Researcher: A lone phenylalanine sits among the aliphatic and polar side chains of a mostly helical site on a MarR family transcriptional regulator from Erythrobacteraceae. The binder is a nanobody, numbered sequentially along its chain.

The target is MSEPFGLPTGSLTVMALVEANPGSSQAALATQAGITGPSLVGILDELEKRGLVRRERSPTDRRRNMLVLTDEGKAMSERLFTAVDAIETPIREALGKEDYAQLIAALERAIAACVEGEDGR

The starting nanobody is QVQLQESGGGLVQAGGSLRLSCAASRSHTLDFFMNWYRQPPGMQRELVATINLDLQHAYADSVKGRFTISRDRARNTVYLQMNSLKPEDTGVYYCNAVAYPRSDKRFGQYWGQGTQVTVSS

Predicted starting complex, target first:
């Protein structure tokens, strides 16, 4: 999903976590995202390069930096979320709540059957 | 608003199994990602498992191979299957979501009330 905007895999998750947890440290973010520190650093470096995330001095400890979304980062997260929602909404509207739920359940069962029949795909 | 409801906790002997459930309201595209945390007695809350939109499933090292996170999108429910339980798995287990409520136009972090898991030796 994030790749259509020229961002690395995981960018939407990291931006969402930064926005949901203003002032998060890199260690806390990696833990919450369930990824390694080096993986997070790579994503953050690209987000900083693009001006979507920045480090700010902690108001309570000037020796510490906190991660925040820039105004551009907030705009980007809204565009990414809107794009995800735009894909899902027409399907839900065409099927209605119950039929959509049944479709998703059927697809999940079909995917599970295929994965059990194939190793490592 | 995002509302999370955990269930499935209880008392179990070491070596036993439990399945936790977390039902989420669907009103605001909660599908971004959901997590399980736990708080052992006298300790800080820690991530146990995560399932998210554009990253792999992840588990704390202490539960790998024993716990499995899964999602039923049709029911908007996330599960944590806990096998081979140990006394150190005792704690309050919390469901957590990162979601984008349309009224707020930003990602936020949301928590359930918690469900107690007690593993006796």

Modeller: Every structure and outcome here comes from computational prediction of the interface, not from measurement.

Researcher: Does K105R/F107G hold the target more firmly than the starting design?

Modeller: No, predicted binding is weaker. In CDR3, K105 only grazes target E78, but F107 rests against target L12, A16, E19 and S77, with a backbone hydrogen bond to E19. The variant has no reliable pose. Losing the ring is a plausible cause, though neither mutation is isolated.

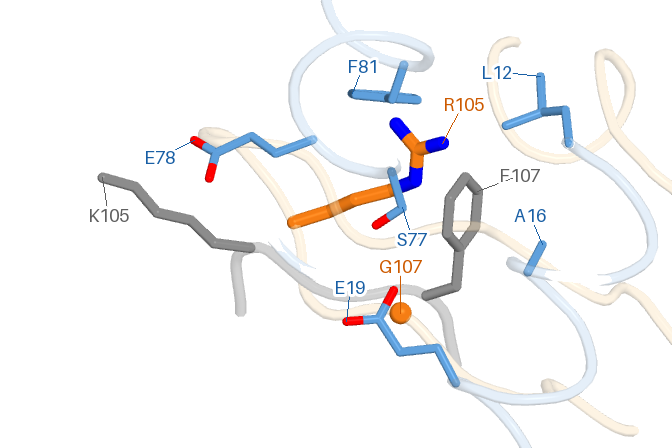
F107G and K105R overlaid on the earlier pose near target A16, E19 and E78, with old side chains gray, new ones orange and target residues blue. Here and below, any dashes link polar atoms that lie close in one sampled model; only those that persist from model to model count as bonds in the text.

Researcher: What's the verdict on V98I?

Modeller: Unfavourable, with weaker predicted binding. V98 in CDR3 meets target A16, and the isoleucine variant cannot be placed confidently. There may be no room for an extra carbon against that helix.

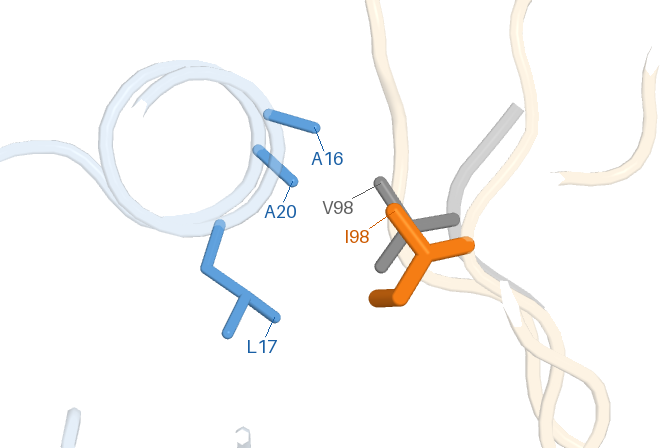
V98I beside target A16, L17 and A20.

Researcher: Is binding stronger or weaker with L55P/F107L?

Modeller: Weaker, as modelled, with an uncertain pose. L55 in CDR2 has no consistent target contact, but proline could distort its loop, while leucine may cover less of the patch beneath binder F107.

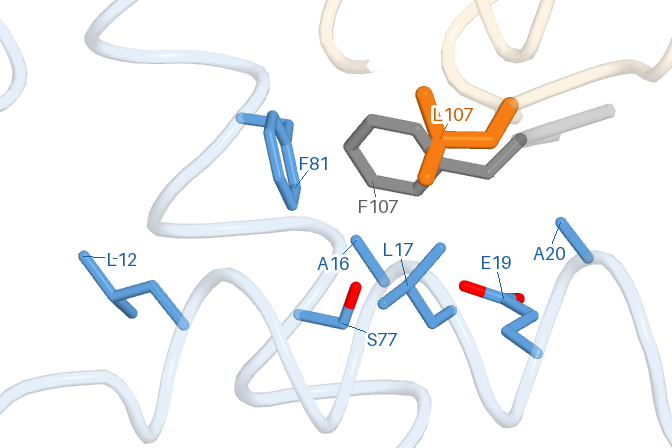
F107L near target L12, A16, E19 and S77.

Researcher: Does L30Y/F33L leave the target more firmly bound?

Modeller: Yes, more firmly in the prediction, and this CDR1 pair becomes the running best. L30 has no regular partner, whereas Y30 lies against target F81 and V84 and hydrogen-bonds to D85 and E88. Tyrosine seems suited to a hydrophobic patch bordered by acids. L33 keeps the contacts with target T13 and L17 and adds Q32. Binder F107 gains target M15, while binder T29 leaves F81. Either mutation could contribute.

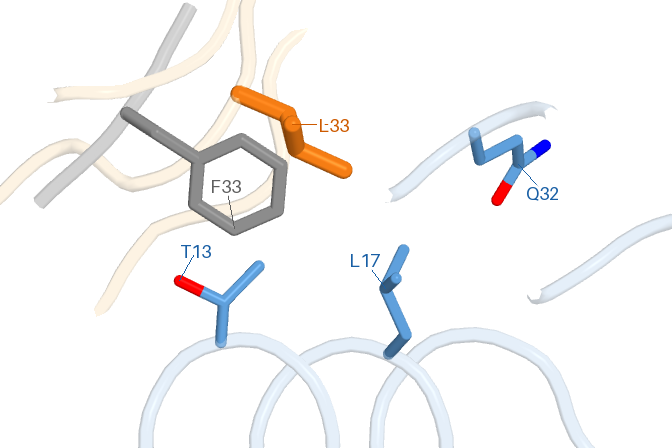
F33L beside target T13, L17 and Q32.

Researcher: How does L33S/F107L fare?

Modeller: Very unfavourably: predicted binding is far weaker, and no dependable pose emerges. In the running best, binder L33 covers target T13, L17 and Q32, and binder F107 spans target M15, A16, E19, L69, S77 and F81. Shrinking both probably sacrifices too much hydrophobic contact.

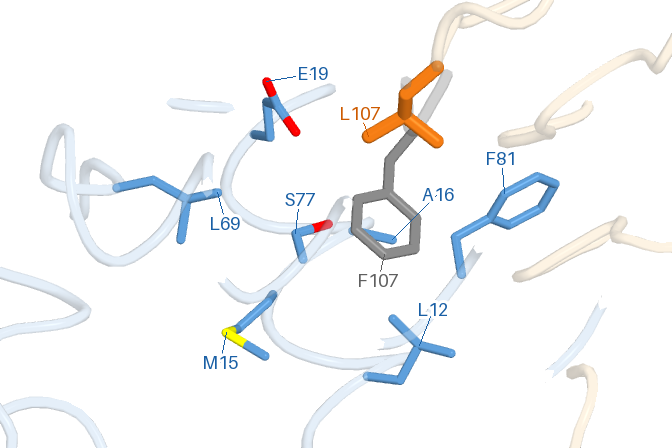
F107L among target M15, A16, E19, L69, S77 and F81.

Researcher: Stronger or weaker for A58T/Q109A?

Modeller: Stronger, by prediction, so both mutations join the running best. Q109 in CDR3 hydrogen-bonds to target N21 and the backbone of A20. Alanine trades those bonds for packing against A20, which binder V98 now reaches too. In CDR2, A58 skims target T31, and threonine skims T31 and G34. A closer fit around A20 may explain the gain, but the mutations aren't separated.

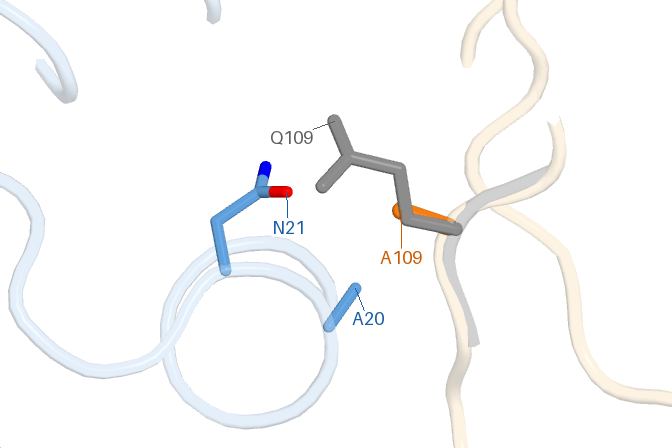
Q109A beside target A20 and N21.

Researcher: Would V98I/Y100W bind more firmly than the running best?

Modeller: No, far less firmly in the model. In CDR3, V98 contacts target A16 and A20, while Y100 leans on target F81 and hydrogen-bonds to E78. The variant's pose is unresolved, so crowding by the larger side chains is only a guess.

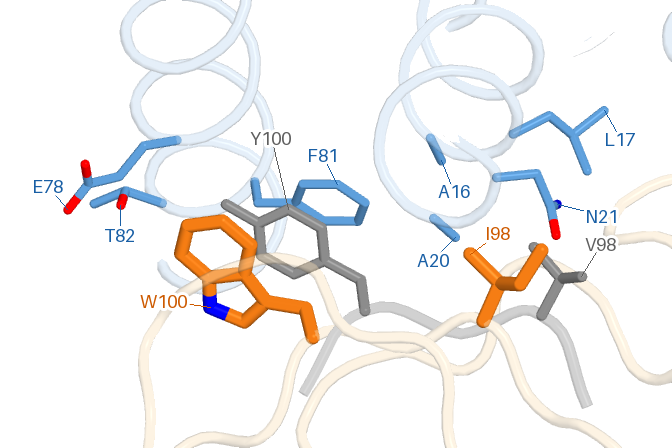
V98I and Y100W near target A16, A20, E78 and F81.

Researcher: What's the verdict on T58I/R102N?

Modeller: Unfavourable, with much weaker computed binding. R102 in CDR3 forms salt bridges with target E78 and D85, hydrogen-bonds to T82 and touches F81. Asparagine, shorter and neutral, keeps no lasting contact, suggesting this acidic stretch suits a long, positive side chain. Binder position 58 stays marginal, and binder F107 loses its backbone bond to target E19.

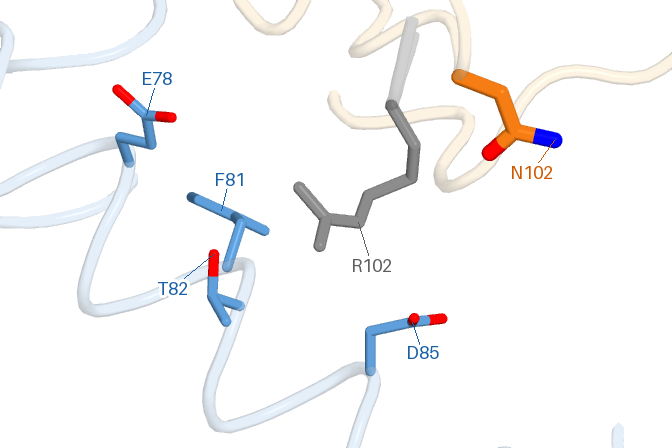
R102N near target E78, F81, T82 and D85.

Researcher: Which word fits T58N/F107P, stronger or weaker?

Modeller: Weaker, by a wide predicted margin. Binder N58 gains packing and a hydrogen bond with target T31, the bond going to its backbone. But proline retains only target A16 and E19 from the ring's broad patch, and it lacks a backbone NH to donate. The E19 bond disappears, the pose shifts, and binder Y30 and F32 lose their D85 bond and F81 contact, respectively.

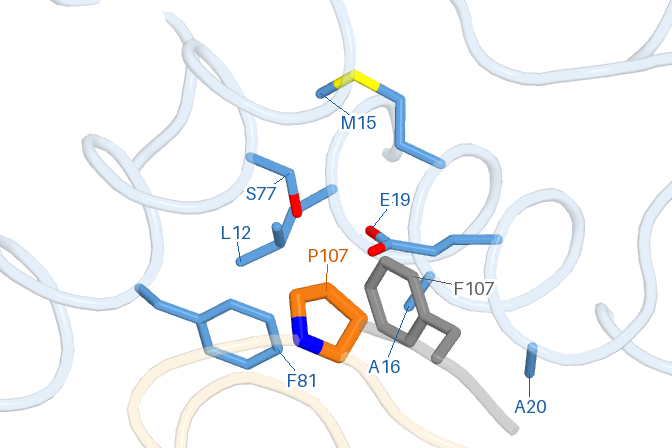
F107P near target M15, A16, E19, S77 and F81.

Researcher: Is the target held more firmly with H28N/Y100W?

Modeller: No, the expected hold is far weaker. H28 in CDR1 touches and hydrogen-bonds to target D85, whereas asparagine merely brushes R92. Binder W100 lies against target E78 and F81 without tyrosine's hydrogen bond. The bonds from binder Y30 to D85 and binder F107 to E19 also go, suggesting wider disruption.

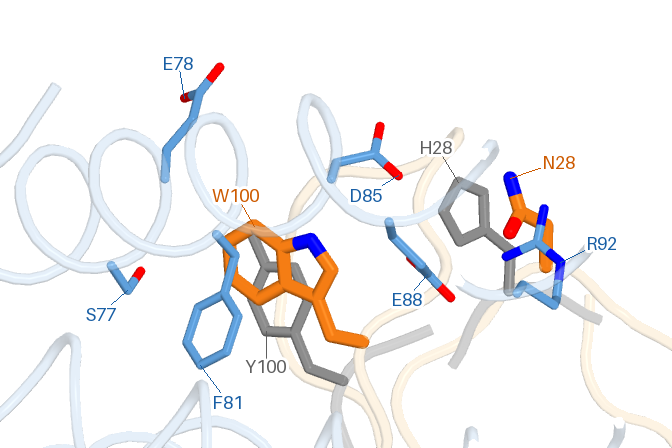
Y100W and H28N near target E78, F81, D85 and R92.

Researcher: And the verdict on Y100W alone?

Modeller: Unfavourable: predicted binding falls steeply, so this mutation is damaging by itself. No trustworthy pose shows why. Tyrosine may fit against target F81 and reach E78 in a way the bulkier indole cannot.

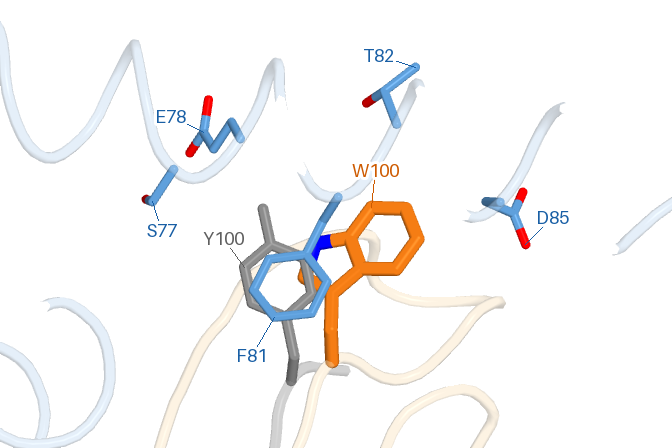
Y100W beside target S77, E78 and F81.

Researcher: Does R106T make binding stronger or weaker?

Modeller: Far weaker, as computed. R106 in CDR3 sits near target K74, so removing its charge might seem helpful. Threonine finds no stable partner, binder Y100 gains packing with target E78, and binder F107 loses its backbone bond to E19. Arginine may support the loop's shape, though its own contacts don't explain the result.

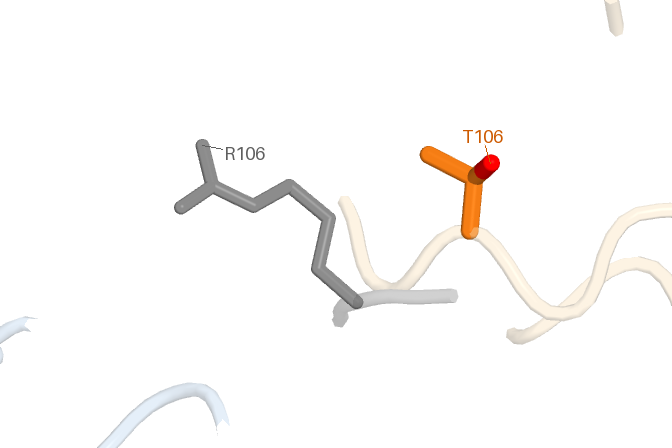
R106T, with the old binder overlaid on the new pose and no target residue close enough to draw.

Researcher: Does D31I give a firmer hold?

Modeller: No, predicted binding is about equal, and the mutation isn't kept. Neither side chain at this CDR1 position consistently meets the target. Binder F32 gains target T13, while binder Y30 loses its bonds to target D85 and E88 and its E88 packing. Those changes may offset each other.

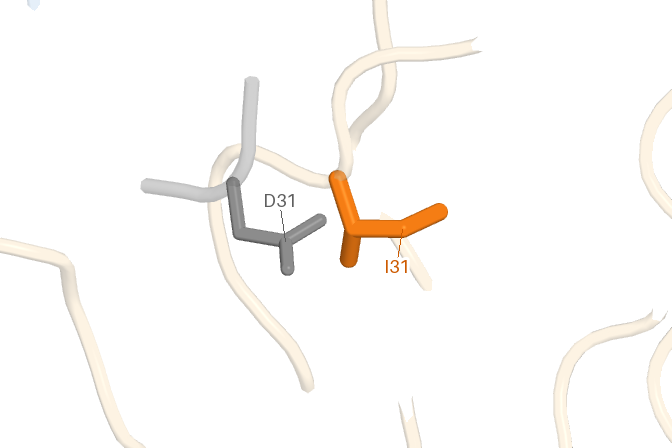
D31I, with no target residue close enough to draw.

Researcher: What's your verdict on F32I?

Modeller: Favourable: predicted binding improves, making this the running best. F32 in CDR1 contacts target L12, A16 and F81, whereas isoleucine settles against T13 and A16. Binder Y30 loses its packing with target E88. A compact, branched side chain apparently fits this helix face better than a ring.

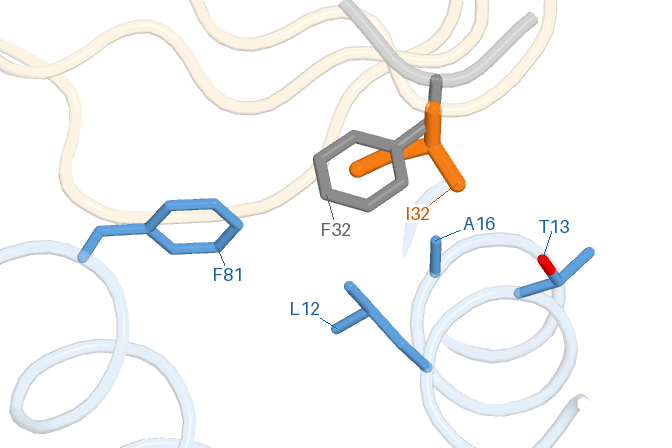
F32I beside target L12, T13, A16 and F81.

Researcher: Stronger or weaker with L33F/T50F?

Modeller: Much weaker in the prediction, with no convincing pose. Binder L33 sits against target T13 and L17, and T50 in CDR2 just reaches target Q32. Two rings could crowd this region, although the starting design accommodates F33.

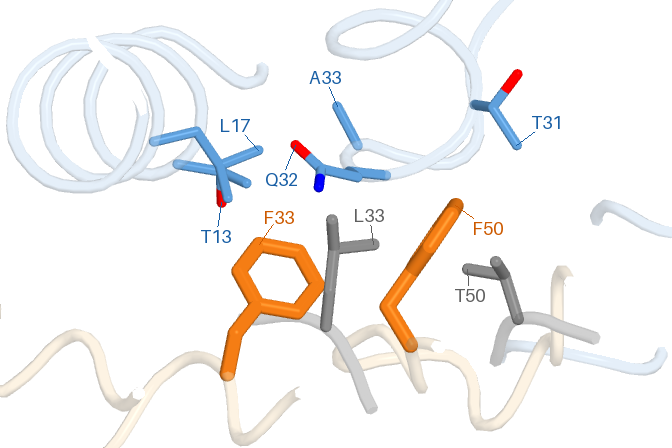
L33F and T50F near target T13, L17 and Q32.

Researcher: Does Y30R/Q56K bind more firmly than the running best?

Modeller: No, less firmly as modelled. Binder R30 still meets target F81 and V84, and replaces tyrosine's hydrogen bonds to D85 and E88 with salt bridges. In CDR2, K56 bonds to the backbone of target G34, where glutamine has no persistent contact. These attractive-looking contacts don't explain the decline.

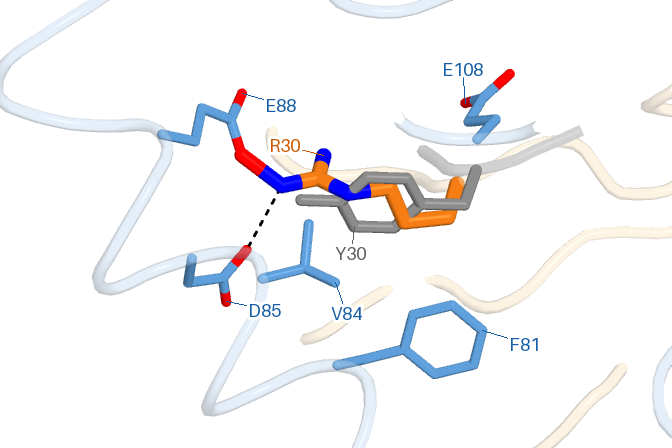
Y30R near target F81, V84, D85 and E88.

Researcher: How does Y30R/G108K come out?

Modeller: Unfavourably, with weaker expected binding. Here binder R30 pairs with target E88, but gives up tyrosine's packing and approaches the positive R92. Position 108 in CDR3 grazes target A20 either way. Among other shifts, binder I32 swaps target T13 for F81, and binder N35 and N52 gain bonds to target Q32. Both arginine variants suggest tyrosine fits better, though neither isolates it.

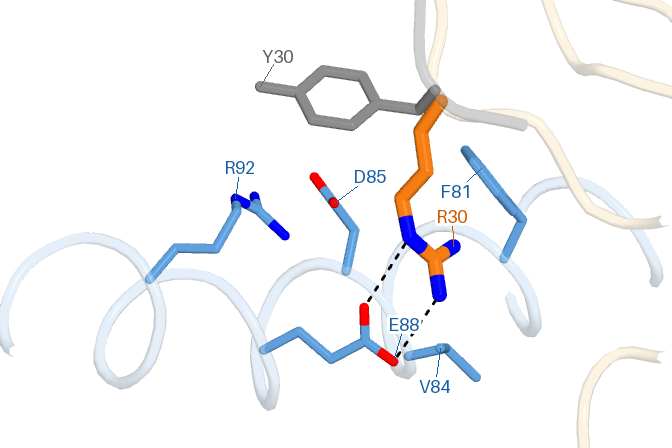
Y30R near target F81, E88 and R92, with the old binder overlaid on the new pose.

Researcher: Which design is best overall?

Modeller: The one carrying L30Y/F32I/F33L/A58T/Q109A. It has a confidently modelled interface and is predicted to bind far better than the start.

Its sequence is QVQLQESGGGLVQAGGSLRLSCAASRSHTYDILMNWYRQPPGMQRELVATINLDLQHTYADSVKGRFTISRDRARNTVYLQMNSLKPEDTGVYYCNAVAYPRSDKRFGAYWGQGTQVTVSS

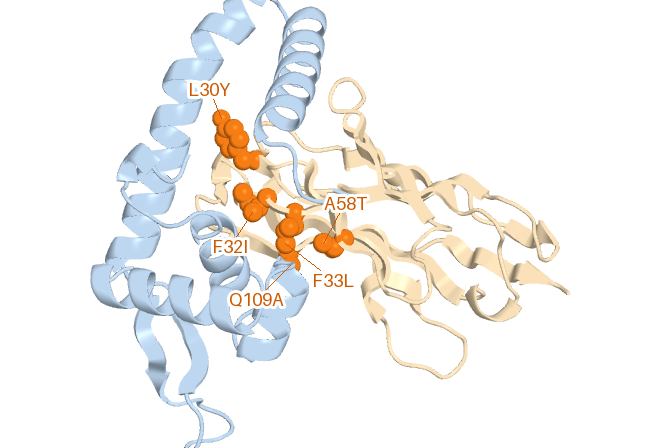
The whole final complex, with the target pale blue, the binder pale orange and side chains that differ from the start as orange spheres.

Researcher: What does this target want from a binder?

Modeller: The predictions favour closely fitted hydrophobic packing from CDR1 and CDR3, edged with partners for the target's acids. Binder F107 spreads its ring over target L12, M15, A16, S77 and F81 while its backbone bonds to E19. Binder Y30 and Y100 both meet target F81, and Y30 also bonds to D85 and E88.

Compact side chains are favoured along target T13, A16, L17 and A20, supplied by binder I32, L33, V98 and A109. Positive ones complete the interface: binder R102, K105 and framework R73 pair with target D85, E78 and E108, respectively.

The predictions argue directly against isoleucine at binder position 98, tryptophan at 100 and threonine at 106. Paired mutations also caution against replacing binder F107 or R102, or trading Y30 for arginine, even when that adds salt bridges.